User: The target is the four-helix bundle copper-binding protein from Acinetobacter: MNQLPHLSSVQQSSLSIQACLECIVACQRCADACLHEEHVQMMRTCIQRCLDCVETCKLCVAFEVRNSELHHLAMDLCAKACELCAEECGQHEDEHCQNCARACRACAEACQIEG

The starting binder is a nanobody, numbered sequentially along its chain: QVQLQESGGGLVQAGGSLRLSCAASGFTVSTATMGWYRQAPGKEREFVAWIFKEGVIFYADSVKGRFTISRDNAKNTVYLQMNSLKPEDTAVYYCARGREVNRVKNLYWGQGTQVTVSS

Computed backbone of the complex, before any changes:
């Protein structure tokens, strides 16, 4: 009985998949870090956009690895969510926000390059 | 007019190193999203390494820790340093540039340079 190739789909990561996975991590970290800031009330929009970005990036990865006929629409949506997140997080001097903004900009571009 | 010229390919023994160059004209590499793809005979094109204009870098899982992408802004050139080469790295390597404007989603491609790794 051959080993099922579940690891091979991760090993075949495209630019967009890798960018989305990194973006998921950066946005989750940023949202959590923002919740622990003393100025958390000023971080509401950043948190919301980070969480939106996480969900759309998860959708992109899922549709791309399954070769869904909807994956290009998911990439367009993900690119938009990542652009909005980068705009907001880039406004904040916190290191986790700046890291998130950079990851989101790259992810938006990757989705546009490969979408 | 955007042009990309790859060079540095060749034949190398497994475990060896090569440095690929992508000389750019018609735009400045320091503010561009650029990268490398490769295509082996009978296989689909796969991304190798990308450097984004904000400095974010991604590597394909198969090349992480062995390949390094970098820019030389003075020479308007992007490099791919390939170390610990394996026969599986044999492919035509293409330099590519990402879109500059929202309405253009296509990549600009170079002509490619052959890398052959013998065991």
């Amino acid at each position: 009985m051959n080993q099922l190739p579940h690891l091979s789909s991760v090993q075949q990561s495209s630019l967009s998949i890798q960018a989305c996975l990194e973006c998921i991590v950066a946005c989750q970290r940023c949202a959590d870090a923002c919740l622990h800031e003393e100025h958390v009330q000023m971080m509401r929009t950043c948190i919301q956009r980070c969480l939106d970005c996480v969900e759309t990036c998860k959708l992109c990865v899922a549709f791309e690895v399954r070769n869904s006929e909807l994956h290009h629409l998911a990439m367009d949506l993900c690119a938009k969510a990542c652009e909005l997140c980068a705009e907001e997080c880039g406004q904040h001097e916190d290191e986790h926000c700046q890291n998130c903004a950079r990851a989101c900009r790259a992810c938006a571009e990757a989705c546009q390059i490969e979408g | 007019q955007v042009q990309l010229q790859e060079s540095g390919g060749g034949l190398v023994q497994a475990g060896g190193s090569l440095r690929l160059s992508c000389a750019a004209s018609g735009f400045t590499v320091s503010t561009a999203t650029m990268g490398w793809y490769r295509q082996a005979p009978g296989k689909e094109r796969e991304f190798v390494a990308w450097i984004f204009k904000e400095g974010v870098i991604f590597y394909a899982d198969s090349v992480k820790g062995r390949f390094t992408i970098s820019r030389d802004n003075a020479k308007n050139t992007v490099y791919l340093q390939m170390n610990s080469l394996k026969p599986e790295d044999t492919a035509v390597y293409y330099c590519a540039r990402g879109r500059e404007v929202n309405r253009v989603k296509n990549l600009y491609w170079g002509q490619g340079t052959q890398v052959t790794v013998s065991s």

Advisor: All structures and binding effects here are computed estimates that would need confirming by experiment.

User: Is binding to the target preserved, improved or reduced following V56I?

Advisor: Preserved, according to the prediction. V56, in the binder's CDR2, rests against target R102 and A106. Isoleucine keeps only the R102 contact, so its extra carbon seems to add nothing useful. The starting design remains the parent sequence.

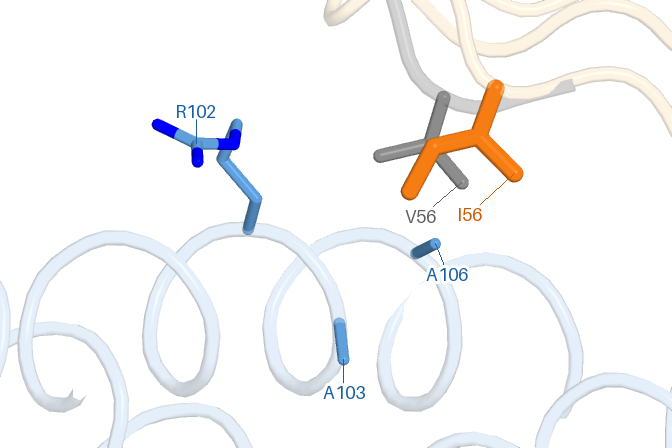
V56I beside target R102, A103 and A106, with the old side chain gray, the new one orange and target residues blue. Throughout, dashed lines are the polar contacts of just the one model drawn; the text counts only contacts that most of the models share.

User: Relative to the parent sequence, is T33S/F58L a tighter or a looser binder?

Advisor: Tighter, as modelled. In CDR1, serine preserves threonine's hydrogen bond to target E109. In CDR2, leucine keeps phenylalanine's packing against target L15, Q18 and A19 but no longer reaches E22. Binder D61 replaces the Y59 backbone as hydrogen-bond partner to target Q18, while binder K53 loses its salt bridge to target E109. Neither mutation can take the credit alone, and both enter the parent sequence.

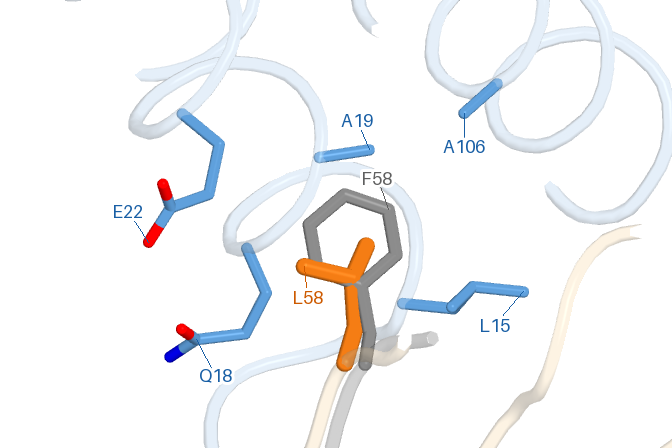
F58L with target L15, Q18, A19, E22 and A106.

User: Quick check on E54D: gain, loss or wash?

Advisor: A predicted wash. E54 in CDR2 lies against target R105, and the shorter aspartate forms a salt bridge with it. Both side chains put a negative charge near that arginine, which may be why little changes. The parent sequence keeps E54.

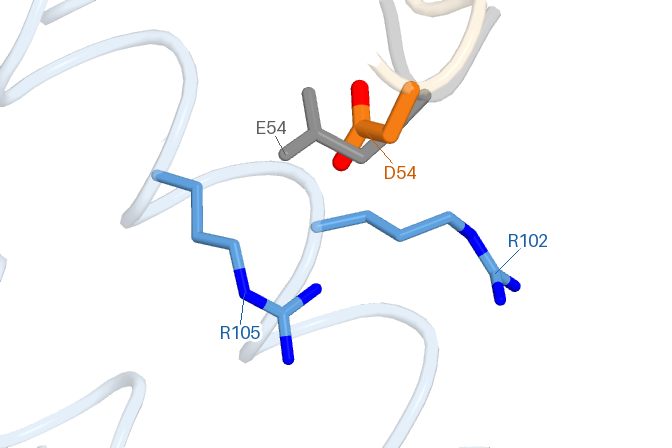
E54D with target R102 and R105.

User: Would L58Y/V104I make the binder better?

Advisor: Probably not; its computed binding is worse. Tyrosine keeps leucine's contacts and adds target E22, and the binder's Y59 backbone regains its hydrogen bond to target Q18. However, V104 in CDR3 touches target Q112 and I113, whereas isoleucine finds no lasting partner. Binder E54 and V56 also lose their packing. Neither mutation is kept.

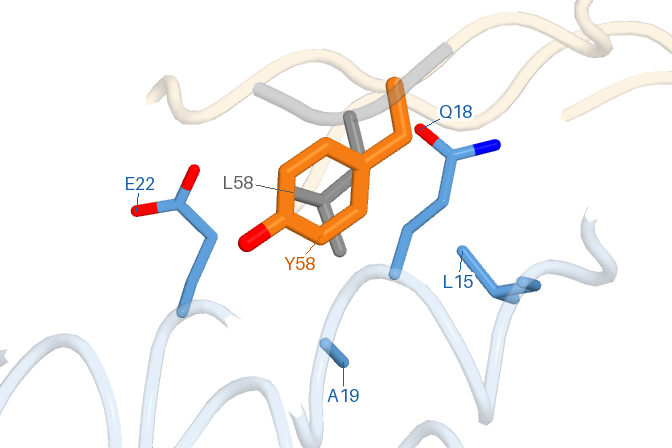
L58Y with target L15, Q18, A19 and E22.

User: Does L58Y/Y59I do anything to binding at all?

Advisor: Yes, it is predicted to weaken it. Tyrosine again reaches target E22, and I59 makes a backbone hydrogen bond to target Q18, which Y59 only grazes. But binder V56 comes away from target R102 and A106, and binder D61 loses its bond to Q18. Both L58Y mutants lose the V56 packing, suggesting that the larger ring shifts CDR2, though neither isolates it. The parent sequence stands.

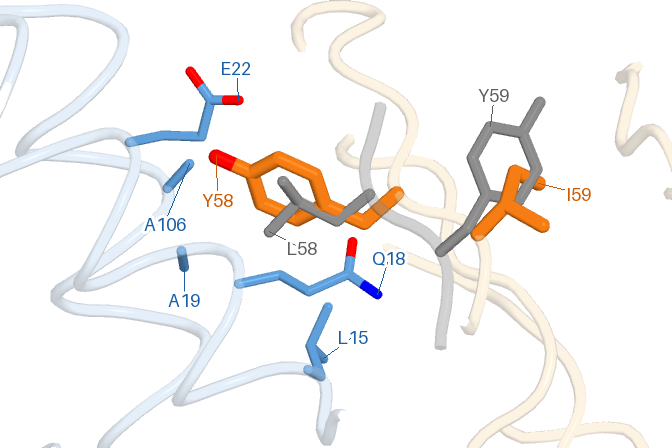
L58Y/Y59I with target L15, Q18, A19, E22 and A106.

User: With T33S/F58L in place, does V56I preserve, improve or reduce binding?

Advisor: Predicted binding is again preserved. Isoleucine stays against target R102 and trades A106 for A103, while binder R103 loses a salt bridge to target D76. Either branched side chain seems to fit, and V56 stays.

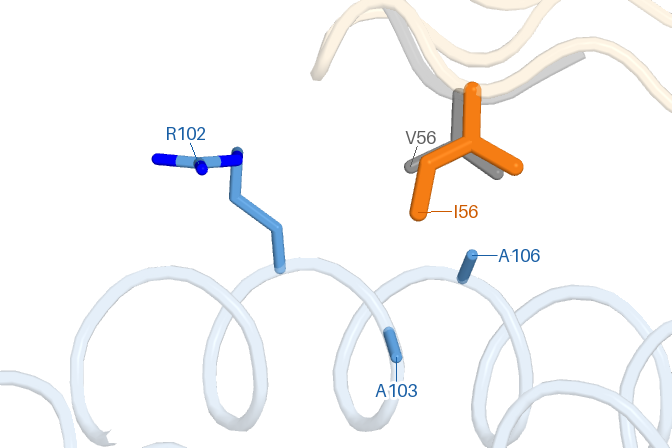
V56I with target R102, A103 and A106.

User: Is the F52S mutant tighter or looser than the parent sequence?

Advisor: Far looser, by prediction. F52 in CDR2 lies across target L15, A106 and E109. The serine mutant cannot be placed reliably on the target, so its contacts are unknown. A small polar side chain probably cannot cover the surface that the ring buries. F52 stays.

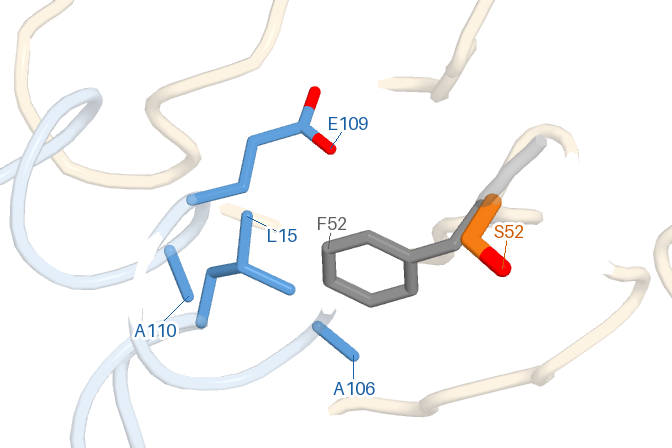
F52S, overlaid on the parent's pose, with target L15, A106, E109 and A110.

User: R103G: gain, loss or wash?

Advisor: A computed gain. R103 in the binder's CDR3 forms a salt bridge with target D76, while glycine makes no persistent contact. Nearby, binder K105 now packs against target Q112 and hydrogen-bonds to it. Glycine's flexibility may let the loop settle more favorably, outweighing the lost charge pair. R103G joins the parent sequence.

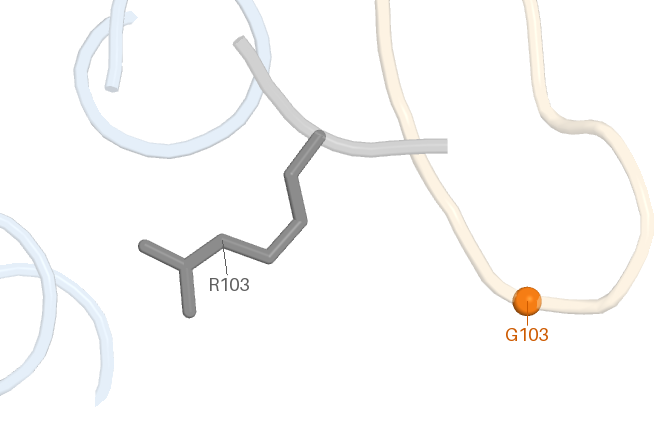
R103G, with the previous binder overlaid on the new pose and no target residue close enough to draw.

User: Would F52V improve the binder?

Advisor: Probably not; it looks worse in the prediction. Valine holds on to target A106 but loses L15 and E109. Binder L58 also slips off target Q18, although binder E46 gains a hydrogen bond to target Q12. Being hydrophobic is apparently not enough here without the ring's reach. The parent sequence is unchanged.

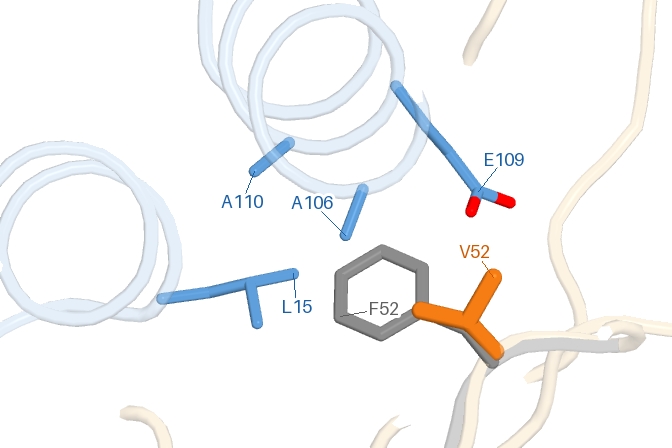
F52V with target L15, A106, E109 and A110.

User: Does S33A affect binding at all?

Advisor: Yes, it greatly weakens predicted binding. Alanine lacks the hydroxyl that bonds to target E109 and only brushes that residue. Binder W50 and the K53 backbone pick up hydrogen bonds to E109, but apparently do not compensate. Binder V56 also loses target A106, and binder K105 its bond to target Q112. S33 is retained.

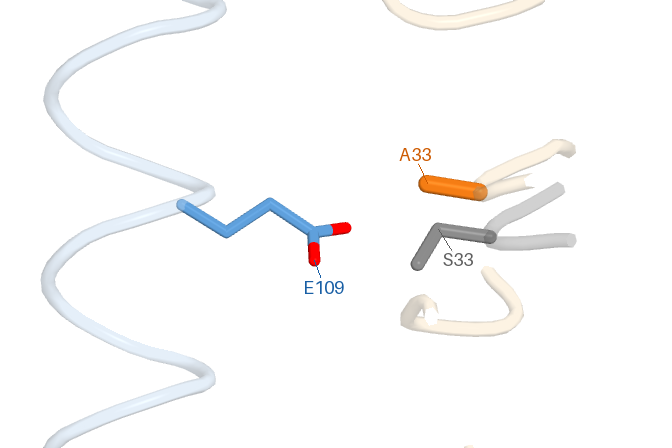
S33A with target E109.

User: Is binding preserved, improved or reduced following G98F?

Advisor: Improved, as modelled. G98 in CDR3 has no stable contact, whereas phenylalanine lies against target E109, Q112 and I113. The ring probably fills unused space over the isoleucine and the carbon stems of the two polar side chains. That seems to outweigh binder F47 leaving target Q18 and binder K105 losing its hydrogen bond to target Q112. G98F is carried forward.

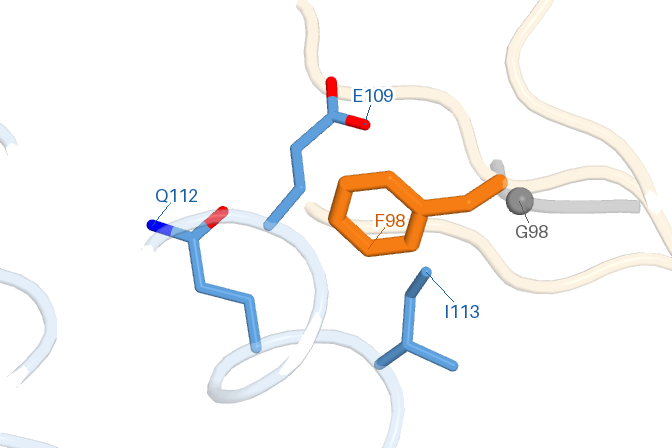
G98F with target E109, Q112 and I113.

User: Relative to that parent sequence, is F98Y tighter or looser?

Advisor: Neither; expected affinity is about the same. Tyrosine covers the same target residues and adds a hydrogen bond to Q112, while binder D61 gains a backbone hydrogen bond to target S13. New polar bonds may do little more than replace bonds to water, leaving the ring to do the work. F98 stays.

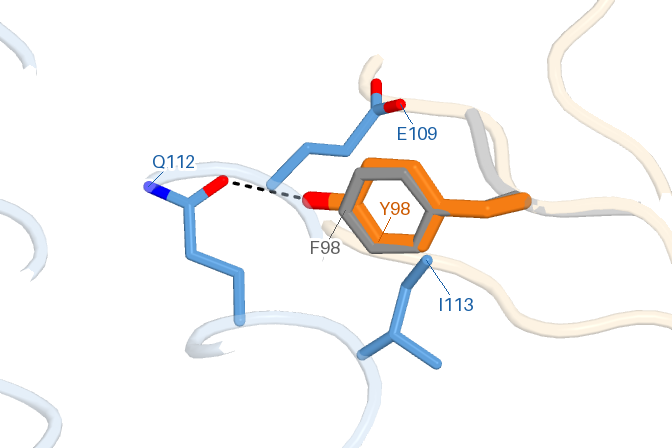
F98Y with target E109, Q112 and I113.

User: Quick check on L58V/F98K: gain, loss or wash?

Advisor: A large predicted loss. The shorter valine keeps target Q18 but gives up L15 and A19. Lysine lies along target E109 and I113, losing Q112 and forming no salt bridge with E109. Packing thins at both sites, so the blame cannot be assigned to one. Both mutations are dropped.

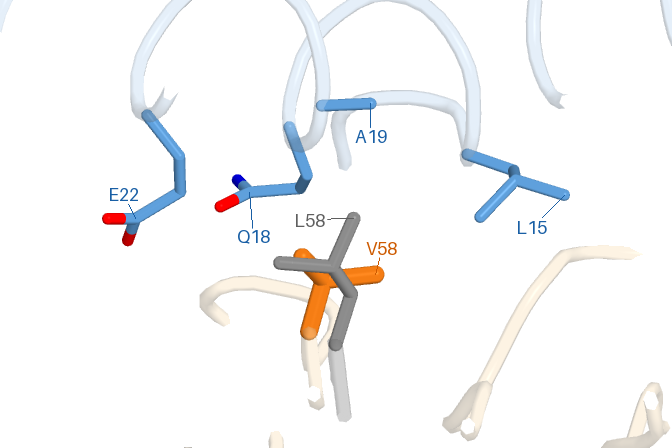
L58V with target L15, Q18, A19 and E22.

User: Would E54D/L107F make the binder better?

Advisor: Probably not; modelled binding looks unchanged. In this parent sequence, E54 already touches target R102 and forms a salt bridge with R105, and aspartate does likewise. In CDR3, phenylalanine meets target I113 just as L107 does. Binder D61 adds a backbone hydrogen bond to target S13 without evident benefit. Neither mutation is adopted.

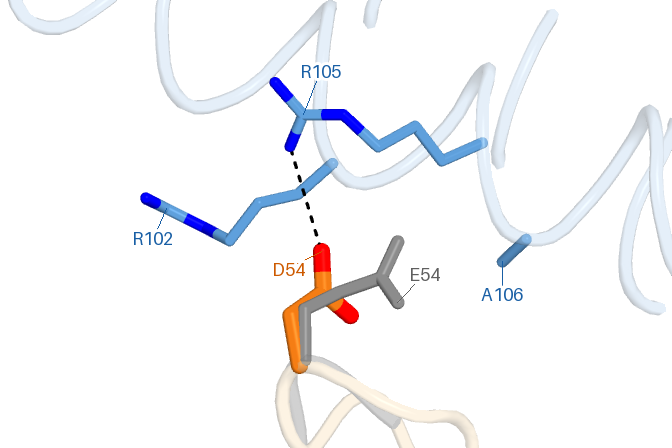
E54D with target R102, R105 and A106.

User: Does R99E/E100V do anything to binding?

Advisor: Not really; it is predicted to be neutral. CDR3 position 99 has no regular target partner as arginine or glutamate, and position 100 only skims target Q112 as glutamate or valine. These charges probably sit too far to the side to matter much. The parent sequence stands.

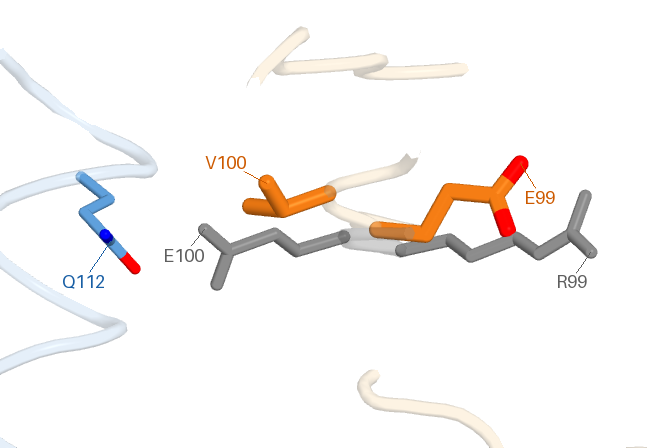
R99E/E100V with target Q112.

User: Is binding preserved, improved or reduced following W50L?

Advisor: Sharply reduced, in the prediction. W50 in CDR2 spans target L15 and I113, while leucine reaches only L15. Binder L58 gains a contact with target E22, but that seems a poor substitute for a broad ring bridging two hydrophobic side chains. W50 stays.

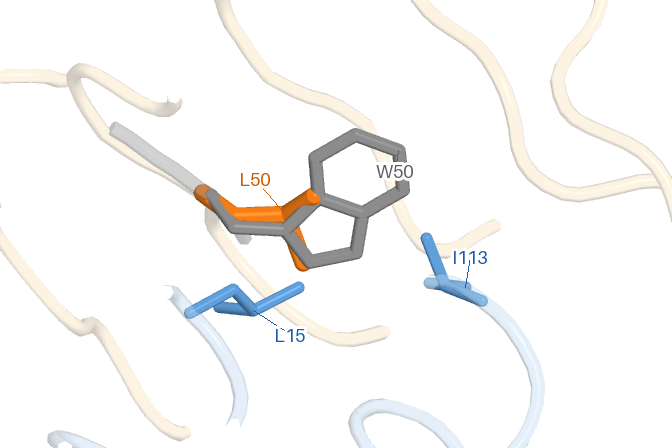
W50L with target L15 and I113.

User: Is F52Y/F98N a tighter or a looser binder than the parent sequence?

Advisor: Much looser, as computed. In the parent sequence, F52 covers target L15, A106 and E109, and F98 covers target E109, Q112 and I113. The mutant has no trustworthy bound arrangement, so contacts cannot settle the cause. Burying tyrosine's hydroxyl, losing the ring at 98, or both could be responsible. Neither mutation is kept.

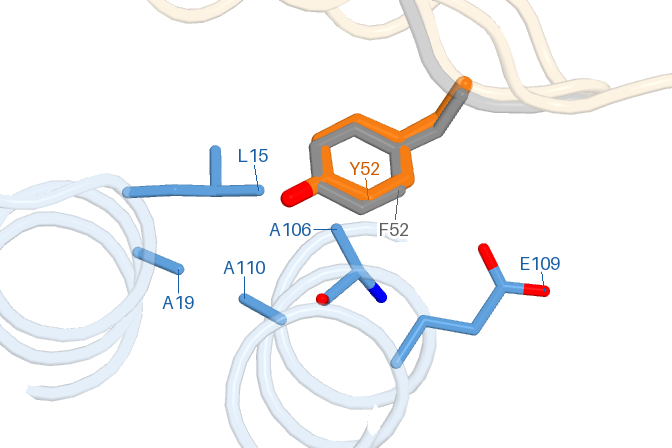
F52Y, overlaid on the parent's pose, with target L15, A19, A106, E109 and A110.

User: E100V on its own: gain, loss or wash?

Advisor: A wash, by prediction. Glutamate and valine each make only glancing contact with target Q112, consistent with a tolerant position at the rim. E100 stays.

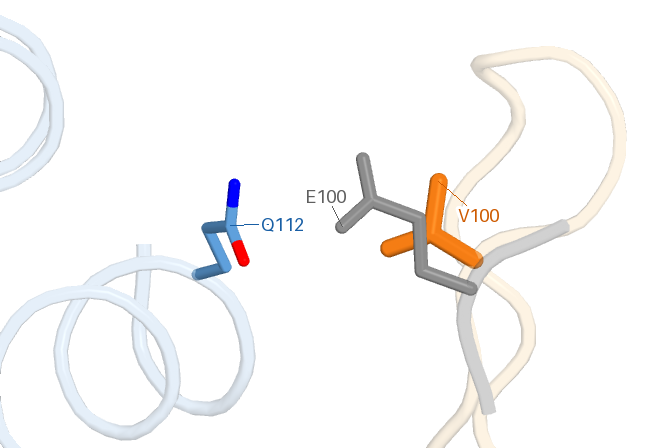
E100V with target Q112.

User: Which design comes out best overall?

Advisor: The T33S/F58L/G98F/R103G mutant. It is predicted to bind far better than the starting design, with moderate confidence in its modelled interface.

Its sequence is: QVQLQESGGGLVQAGGSLRLSCAASGFTVSTASMGWYRQAPGKEREFVAWIFKEGVILYADSVKGRFTISRDNAKNTVYLQMNSLKPEDTAVYYCARFREVNGVKNLYWGQGTQVTVSS

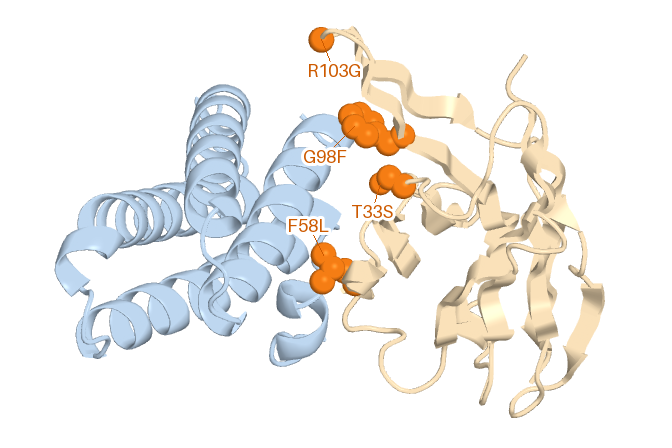
The whole final complex, with the target pale blue, the binder pale orange and the side chains that differ from the start as orange spheres.

User: What does this target want from a binder?

Advisor: The predictions favor broad nonpolar coverage of the helical surface around target L15, A106 and I113. Binder W50 bridges target L15 and I113, binder F52 covers target L15, A106 and E109, and phenylalanine or tyrosine at binder position 98 extends the cover over target Q112 and I113. Beside these rings, they favor a hydroxyl at binder position 33 to bond with target E109. Leucine looks best suited to position 58, although it is only compared in double mutants, and glycine is preferred to arginine at 103.

Around that core, the final model has binder Y37 bonding to target E114, binder F47 against target S14 and L15, and binder D61 and K64 bonding to target Q18, though no mutant tests those positions. The binder appears to accept either acidic residue at 54, facing target R105, valine or isoleucine at 56, leucine or phenylalanine at 107, and charge changes at 99 and 100.

The predictions argue against shrinking binder W50 or F52 and against removing the hydroxyl at 33. Less certainly, because the evidence comes from paired mutations, they disfavor tyrosine or valine at 58, tyrosine at 52, and lysine or asparagine at 98.